# Shaping a nanobody against a NIPSNAP domain-containing protein

The nanobody covers a helical surface of its target, a NIPSNAP domain-containing protein, where leucines and small side chains lie among glutamates, a glutamine and an arginine. Every judgment of binding here comes from a prediction of the interface, so structures and outcomes alike are computed, not measured.

Target sequence: MITCHLRYEIDPSQAVAFETYVTGWIPIVTRFGGTHHGCFLPHEGANDIAYALFSFPSLAAYEDYRAAIRQDPEAQRLWQLSTETRCIRRFDRTFLRPAMQPSGGVEAA

Starting nanobody: QLQLVESGGGLVQAGGSMRLSCAASRNIIVYEMGWHRQAPGKQRELVAKIFVRSTDYADSVKGRFTISRDNTKNTVYLQMNSLKVEDTAVYYCAAERFATKQLYWGQGTQVTVSS

Predicted starting complex, target first:
């Protein structure tokens, strides 16, 4: 199991477009075999930092997902929304090992 | 909550042109906007839809109708050219929020094409 952590620097004047973009990925990730852990938008403090997390069984599964979404009509529409509104200024993608996975093995030491 | 108000309908001669407008109460960039129509005794059918720059048309209107949007006015248009008697219907503006799929409808505007 591998978790993708996304940190977004967004345009605050395009927050509604960004919310639509980031939440629109939830059903797409699920359809391609991932598990989406949530989207987290600015509330108090910095007004331009947002997060999303999702997991795939492996980096190979993630690479398959990345290839498949290039032809996915819903992913293409989200990409178009992002480019038209310029709601994302920058993002960082980091791959992490989940500490609460695998199932049934919570006490390792 | 999204409110939609259609305008521009009326009576037009066959071969003529007409433009429908749909004013939205909020910014429409995150919605798939569309026009549907319902002729007497028929089911409501999709005419045209637009999301950002992506458009789609029913086969019966391709080349004659054009959907467009002006995000600064929160308005969607349907330009109807080369109108036929079979285009006679009540035309409804629709908005579907992309993320939630929640659907909103306007009240409709009558288009009557006479020969």
């Amino acid at each position: 199991m591998i978790t993708c952590h996304l940190r977004y620097e967004i345009d605050p004047s395009q927050a509604v477009a960004f919310e639509t973009y980031v939440t629109g990925w939830i059903p797409i990730v699920t359809r391609f075999g991932g598990t989406h852990h949530g989207c987290f938008l600015p509330h108090e403090g910095a007004n331009d930092i947002a997060y999303a997390l999702f997991s795939f069984p492996s980096l190979a599964a993630y690479e398959d997902y990345r290839a498949a979404i290039r032809q996915d009509p819903e992913a293409q529409r989200l990409w178009q929304l992002s480019t038209e509104t310029r709601c994302i200024r920058r993002f960082d993608r980091t791959f992490l090992r989940p500490a609460m996975q695998p199932s049934g093995g919570v006490e390792a030491a | 909550q999204l409110q939609l108000v259609e305008s521009g309908g009326g009576l037009v001669q066959a071969g003529g042109s007409m433009r429908l407008s749909c004013a939205a109460s909020r910014n429409i960039i995150v919605y798939e906007m569309g026009w549907h129509r319902q002729a007497p005794g028929k089911q409501r059918e999709l005419v045209a839809k637009i999301f950002v720059r992506s458009t789609d048309y029913a086969d019966s209107v391709k080349g004659r109708f054009t959907i467009s949007r002006d995000n600064t006015k929160n308005t969607v248009y349907l330009q109807m050219n080369s109108l036929k008697v079979e285009d006679t219907a009540v035309y409804y503006c629709a908005a579907e929020r992309f993320a939630t799929k929640q659907l909103y409808w306007g009240q409709g505007t009558q288009v009557t094409v006479s020969s």

Numbering is sequential along each chain and follows no antibody scheme. In the first binding loop, CDR1, Val30 rests on target Val16, Ala17 and Thr20, while Glu32 forms a salt bridge with target Arg77.

In CDR2, Phe51 lies against target Arg77 and Leu81, and Val52 against target Gln80, Leu81 and Glu84. Binder Arg53 pairs with that glutamate, and Ser54 hydrogen-bonds to the glutamine. In CDR3, Phe98 sits among target Thr20, Glu74, Arg77 and Leu78, and Lys101 pairs with target Glu74.

## Variant 1: tryptophan in place of Phe51, serine in place of Ala99

The predicted effect is strongly positive. Trp51 keeps the packing against target Arg77 and Leu81 and adds a hydrogen bond to the Arg77 backbone, which a phenylalanine ring cannot donate. Ala99 grazes target Thr20 and Thr23, whereas Ser99 makes no steady contact. Binder Arg53 also gains packing against target Glu84.

Tryptophan is the likelier contributor, although the edits are not separated. Both carry forward, and this variant becomes the current lead.

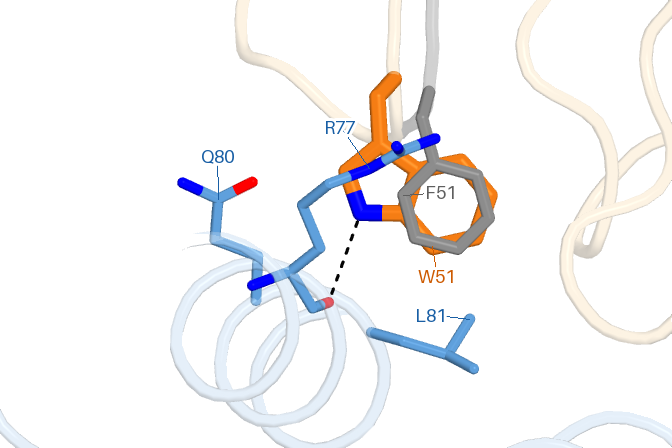
Tryptophan in place of Phe51 beside target Arg77, Gln80 and Leu81, with the old side chain gray, the new orange and target residues blue. Only one of the repeated predictions is pictured each time, with dashes for its possible hydrogen bonds; the description keeps to bonds found in a majority of the models.

## Variant 2: glutamine in place of Glu32, tryptophan in place of Phe98

The calculation strongly disfavors this pair relative to the current lead. Neutral Gln32 loses the salt bridge to target Arg77, and Trp98 loses target Thr20 while keeping its other neighbors. Binder Lys101 also loses its bridge to target Glu74. Lost charge pairing, an oversized ring or both could be responsible.

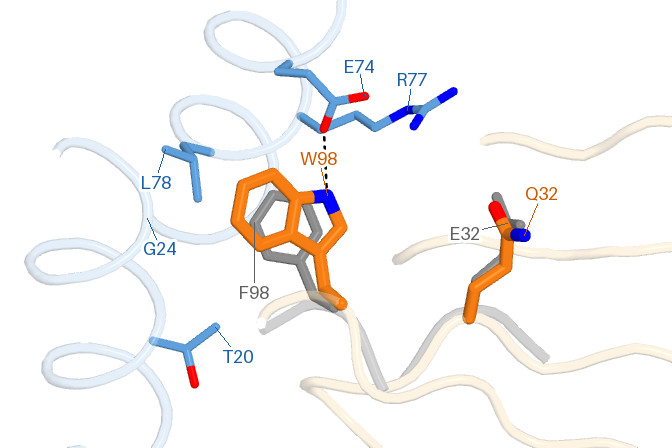
Tryptophan in place of Phe98 and glutamine in place of Glu32, near target Thr20, Glu74 and Arg77.

## Variant 3: histidine in place of Ser54, valine in place of Phe98

Here the predicted effect is strongly negative. No reliable pose emerges, so the new contacts are unknown. Valine may be too short to span target Thr20 and Leu78, and histidine may disturb the hydrogen bond to target Gln80.

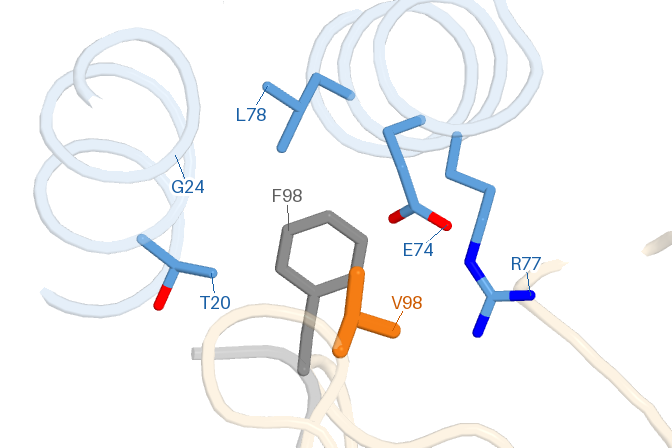
Valine in place of Phe98, near target Thr20, Arg77 and Leu78.

## Variant 4: arginine in place of Glu32, tyrosine in place of Phe98

This variant is heavily disfavored. Its placement is uncertain, but Arg32 would plausibly repel target Arg77, which glutamate attracts. Tyrosine would also need room for a hydroxyl where phenylalanine packs.

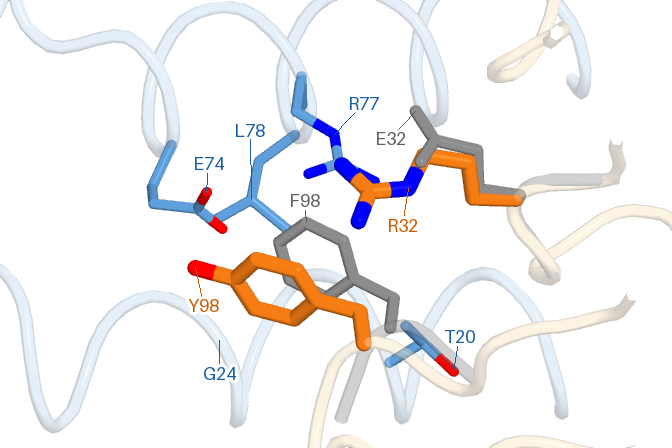
Tyrosine in place of Phe98 and arginine in place of Glu32, overlaid on the earlier pose near target Glu74 and Arg77.

## Variant 5: threonine in place of Ser54, aspartate in place of Phe98

A large negative effect is predicted, and the model settles on no dependable arrangement. Threonine retains a hydroxyl for target Gln80, so suspicion falls on aspartate, whose charge would be costly to bury beside target Leu78.

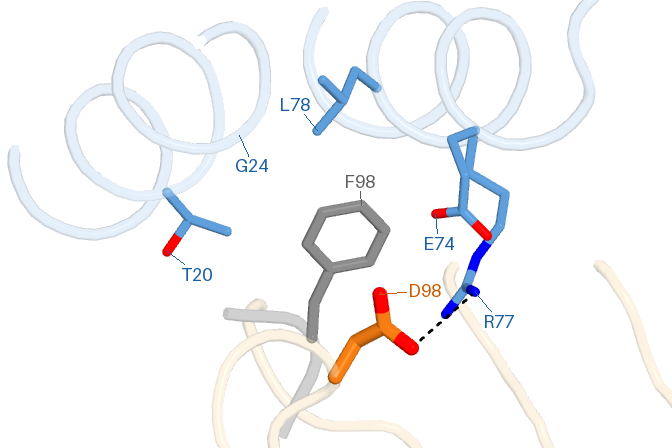
Aspartate in place of Phe98, near target Glu74, Arg77 and Leu78.

## Variant 6: tryptophan in place of Ile29, asparagine in place of Phe98

The pair is strongly disfavored. In the current lead, Ile29 of CDR1 lies against target Thr85. Extra bulk there or loss of the CDR3 ring could spoil the fit, but there is no trustworthy pose to consult.

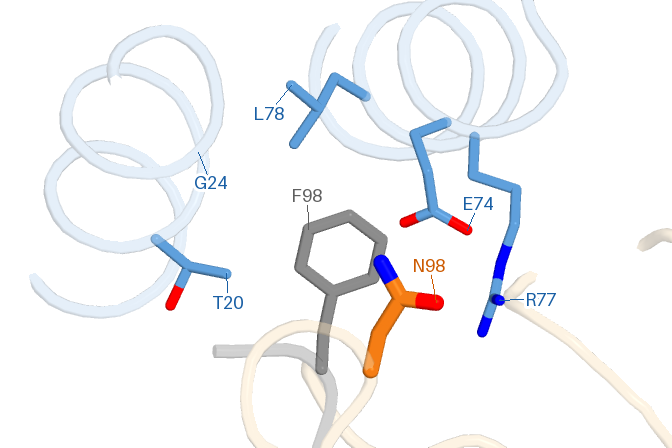
Asparagine in place of Phe98, overlaid on the earlier pose near target Thr20 and Arg77.

## Variant 7: phenylalanine in place of Tyr31, glutamate in place of Arg97

The calculation strongly favors these edits. Neither position, in CDR1 and CDR3 respectively, touches the target steadily before or after, although binder Val30 gains packing against target Leu81. Direct contacts leave the result largely unexplained; altered loop shape or charge balance may contribute. Both edits join the current lead.

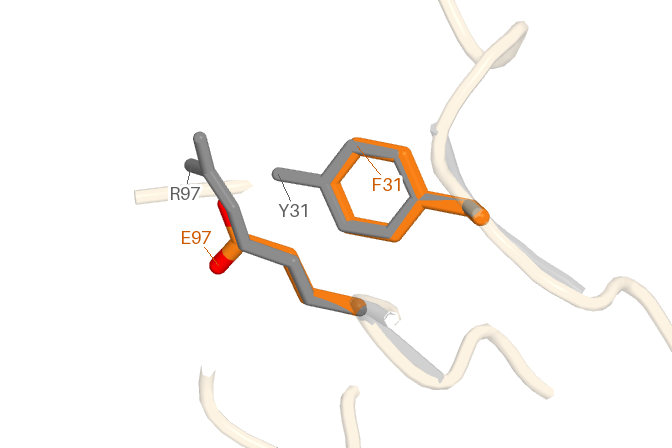
Glutamate in place of Arg97 and phenylalanine in place of Tyr31, with no target residue close enough to draw.

## Variant 8: lysine in place of Val30, arginine in place of Gln102

Against the updated lead, the predicted effect is negative. Val30 touches target Val16, Thr20 and Leu81, but Lys30 keeps only Thr20, suggesting that a charged chain suits this largely nonpolar patch poorly. Binder Ile29 picks up target Val16. Position 102 in CDR3 makes no lasting contact either way.

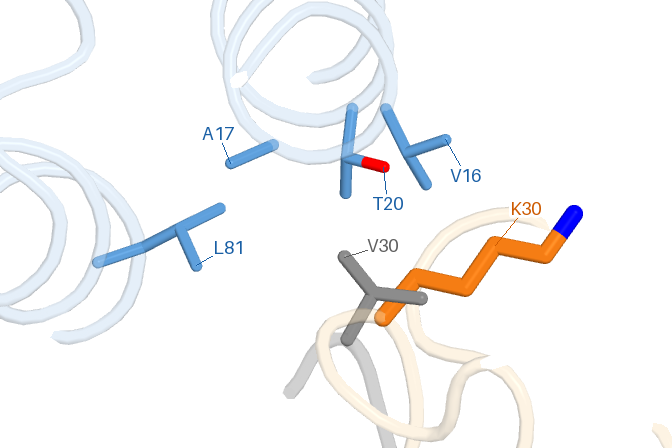
Lysine in place of Val30, near target Val16, Thr20 and Leu81.

## Variant 9: glutamine in place of Val30, threonine in place of Ser54

This combination is disfavored. Gln30 likewise retains only target Thr20, while binder Ile29 gains target Val16 and Ala17. Thr54 hydrogen-bonds to target Gln80, which Ser54 only brushes in the current lead. These gains apparently fail to replace valine's packing.

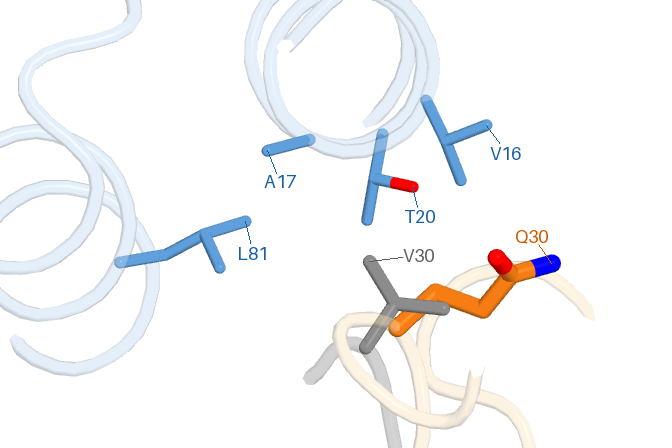
Glutamine in place of Val30, near target Val16, Thr20 and Leu81.

## Variant 10: aspartate in place of Glu32, glycine in place of Ser99

The predicted effect is large and negative. Asp32 still pairs with target Arg77, but Gly99 loses serine's faint contact with target Thr20 and Thr23, and binder Lys101 loses its bridge to target Glu74. The shorter acid may shift the interface, or glycine may loosen CDR3.

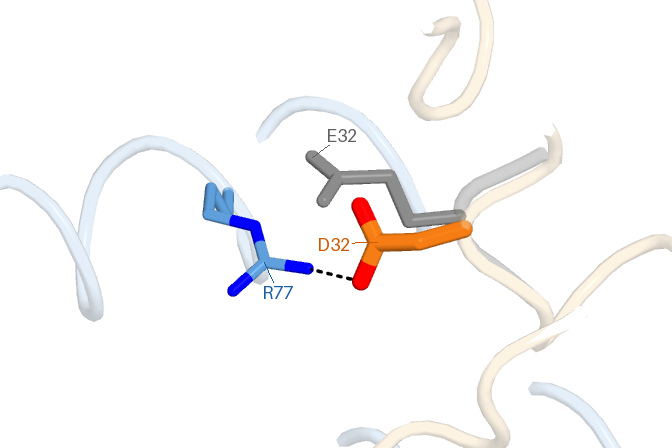
Aspartate in place of Glu32, beside target Arg77.

## Variant 11: threonine in place of Ser54, asparagine in place of Phe98

The calculation heavily disfavors this variant. Thr54 hydrogen-bonds to target Gln80 and Asn98 to target Arg77, yet the ring's packing disappears and binder Val30 loses target Leu81. Added hydrogen bonds seem a poor exchange for nonpolar contact here.

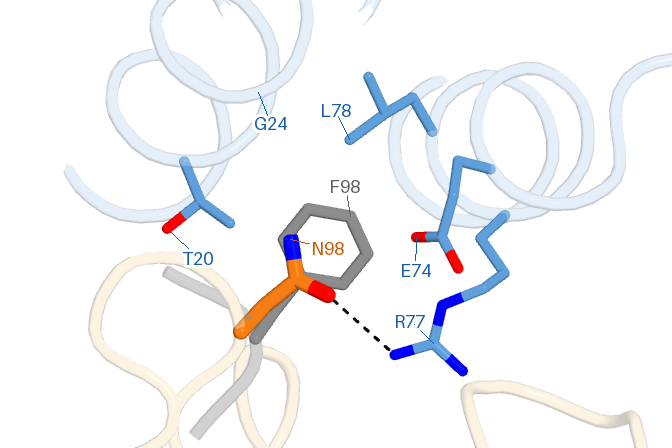
Asparagine in place of Phe98, near target Thr20, Arg77 and Leu78.

## Variant 12: isoleucine in place of Ser54, serine in place of Phe98

Again the predicted effect is strongly negative. Ile54, like serine before it, only skims target Gln80. Ser98 hardly reaches target Thr20 and Arg77 and loses Glu74 and Leu78, probably leaving the ring's space unfilled.

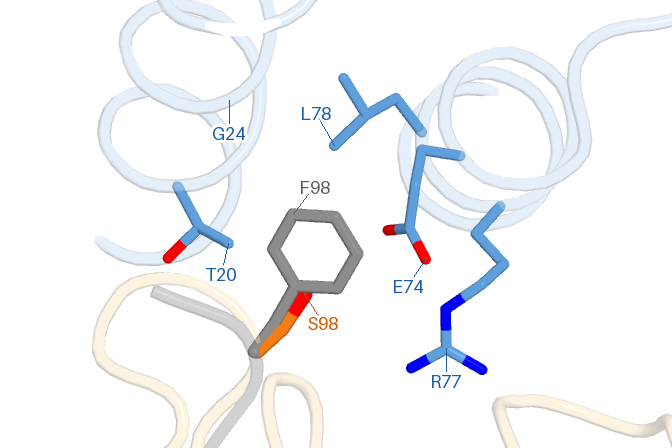
Serine in place of Phe98, near target Thr20, Arg77 and Leu78.

## Variant 13: tyrosine in place of Trp51, glutamate in place of Phe98

These edits are strongly disfavored, and the complex cannot be modelled with confidence. Tyrosine may miss tryptophan's hydrogen bond to the target Arg77 backbone, while Glu98 would bring a like charge toward target Glu74.

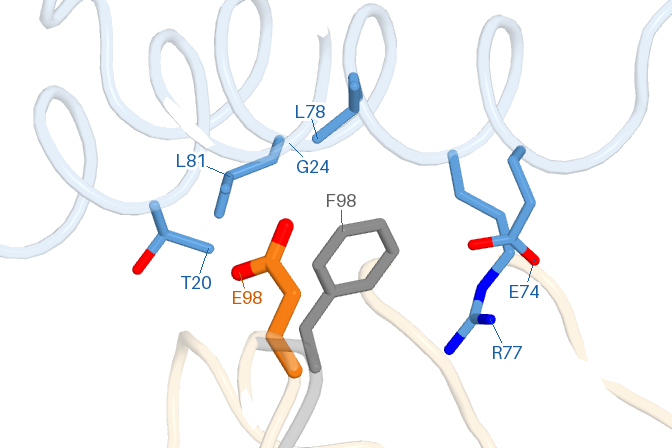
Glutamate in place of Phe98, overlaid on the earlier pose near target Glu74, Arg77 and Leu78.

## Variant 14: histidine in place of Arg53, arginine in place of Ser54

The calculation gives a large negative effect. His53 offers target Glu84 a hydrogen bond instead of arginine's salt bridge and packing. Arg54 merely grazes target Gln80, so the relocated charge appears not to compensate. Binder Val30 also loses target Leu81.

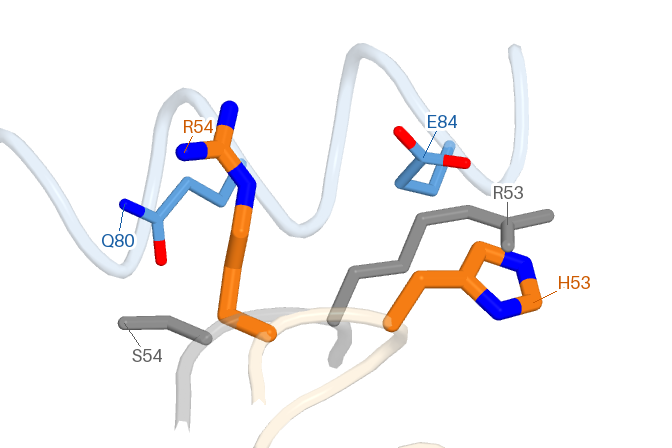
Histidine in place of Arg53 and arginine in place of Ser54, near target Gln80 and Glu84.

## Variant 15: asparagine in place of Val52, phenylalanine in place of Ser54

This pairing is heavily disfavored. Asn52 keeps target Leu81 and Glu84 but loses Gln80, against which Phe54 now rests. Binder Val30 again loses target Leu81. A polar amide may suit that leucine poorly, or the new ring may displace CDR2.

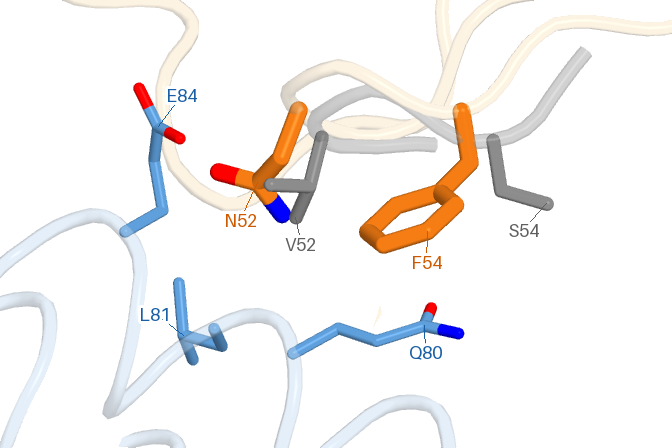
Asparagine in place of Val52 and phenylalanine in place of Ser54, near target Gln80, Leu81 and Glu84.

## Variant 16: leucine in place of Val30, threonine in place of Ser54

The predicted effect is sharply negative. Leu30 keeps target Thr20 and Leu81 but trades Val16 for Ala17, and Thr54 hydrogen-bonds to target Gln80. Elsewhere, binder Arg53 loses its packing against target Glu84, and target Glu74 loses its contact with binder Phe98 and its bridge to Lys101. The larger leucine may nudge the whole nanobody out of position.

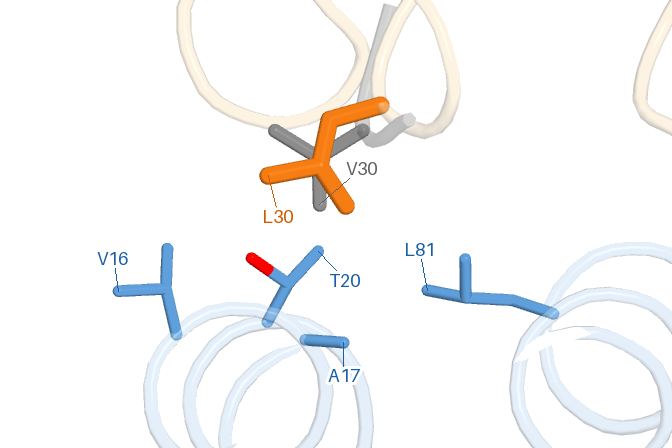
Leucine in place of Val30, near target Val16, Ala17, Thr20 and Leu81.

## Variant 17: serine in place of Arg53, alanine in place of Ser99

The calculation disfavors this pair. Ser53 hydrogen-bonds to target Gln80 and Glu84, perhaps partly offsetting the lost salt bridge and packing. Ala99 gives up a light touch on target Thr20 and Thr23.

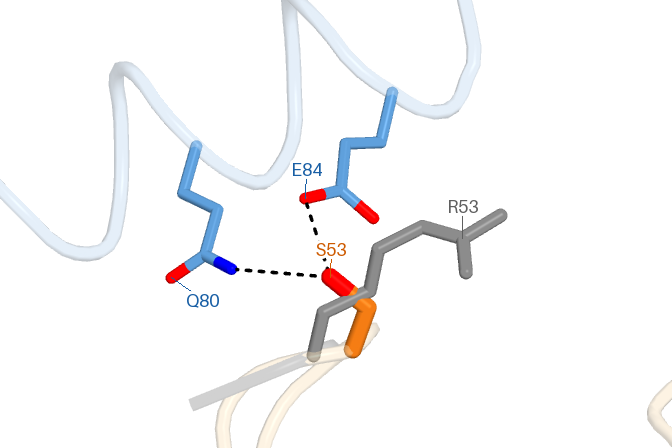
Serine in place of Arg53, near target Gln80 and Glu84.

## The resulting design

Variant 7 is the overall best, strongly favored over the start and with a confidently predicted interface. It carries phenylalanine in place of Tyr31, tryptophan in place of Phe51, glutamate in place of Arg97 and serine in place of Ala99.

Final nanobody: QLQLVESGGGLVQAGGSMRLSCAASRNIIVFEMGWHRQAPGKQRELVAKIWVRSTDYADSVKGRFTISRDNTKNTVYLQMNSLKVEDTAVYYCAAEEFSTKQLYWGQGTQVTVSS

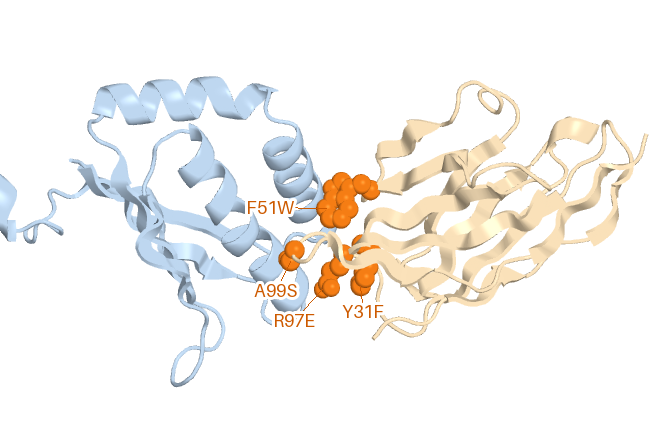
The final complex, with the target pale blue, the binder pale orange and side chains that differ from the start as orange spheres.

## What this target wants from a binder

The predictions favor a closely fitted nonpolar center: Phe98 among target Thr20, Glu74, Arg77 and Leu78, Trp51 against target Arg77 and Leu81, and compact valines at binder positions 30 and 52. Around it they favor complementary charges, with binder Glu32, Arg53 and Lys101 meeting target Arg77, Glu84 and Glu74 respectively. Binder Phe31 and Glu97 are favored together despite making no steady contact.

Because the edits come in pairs, individual preferences remain inferences. The predictions argue against replacing Phe98, even with another aromatic residue, against larger or polar residues at position 30, and against an amide at 52. They also discourage shortening Glu32 or removing the charge at 32 or 53. No variant that adds a hydrogen bond while sacrificing packing is favored.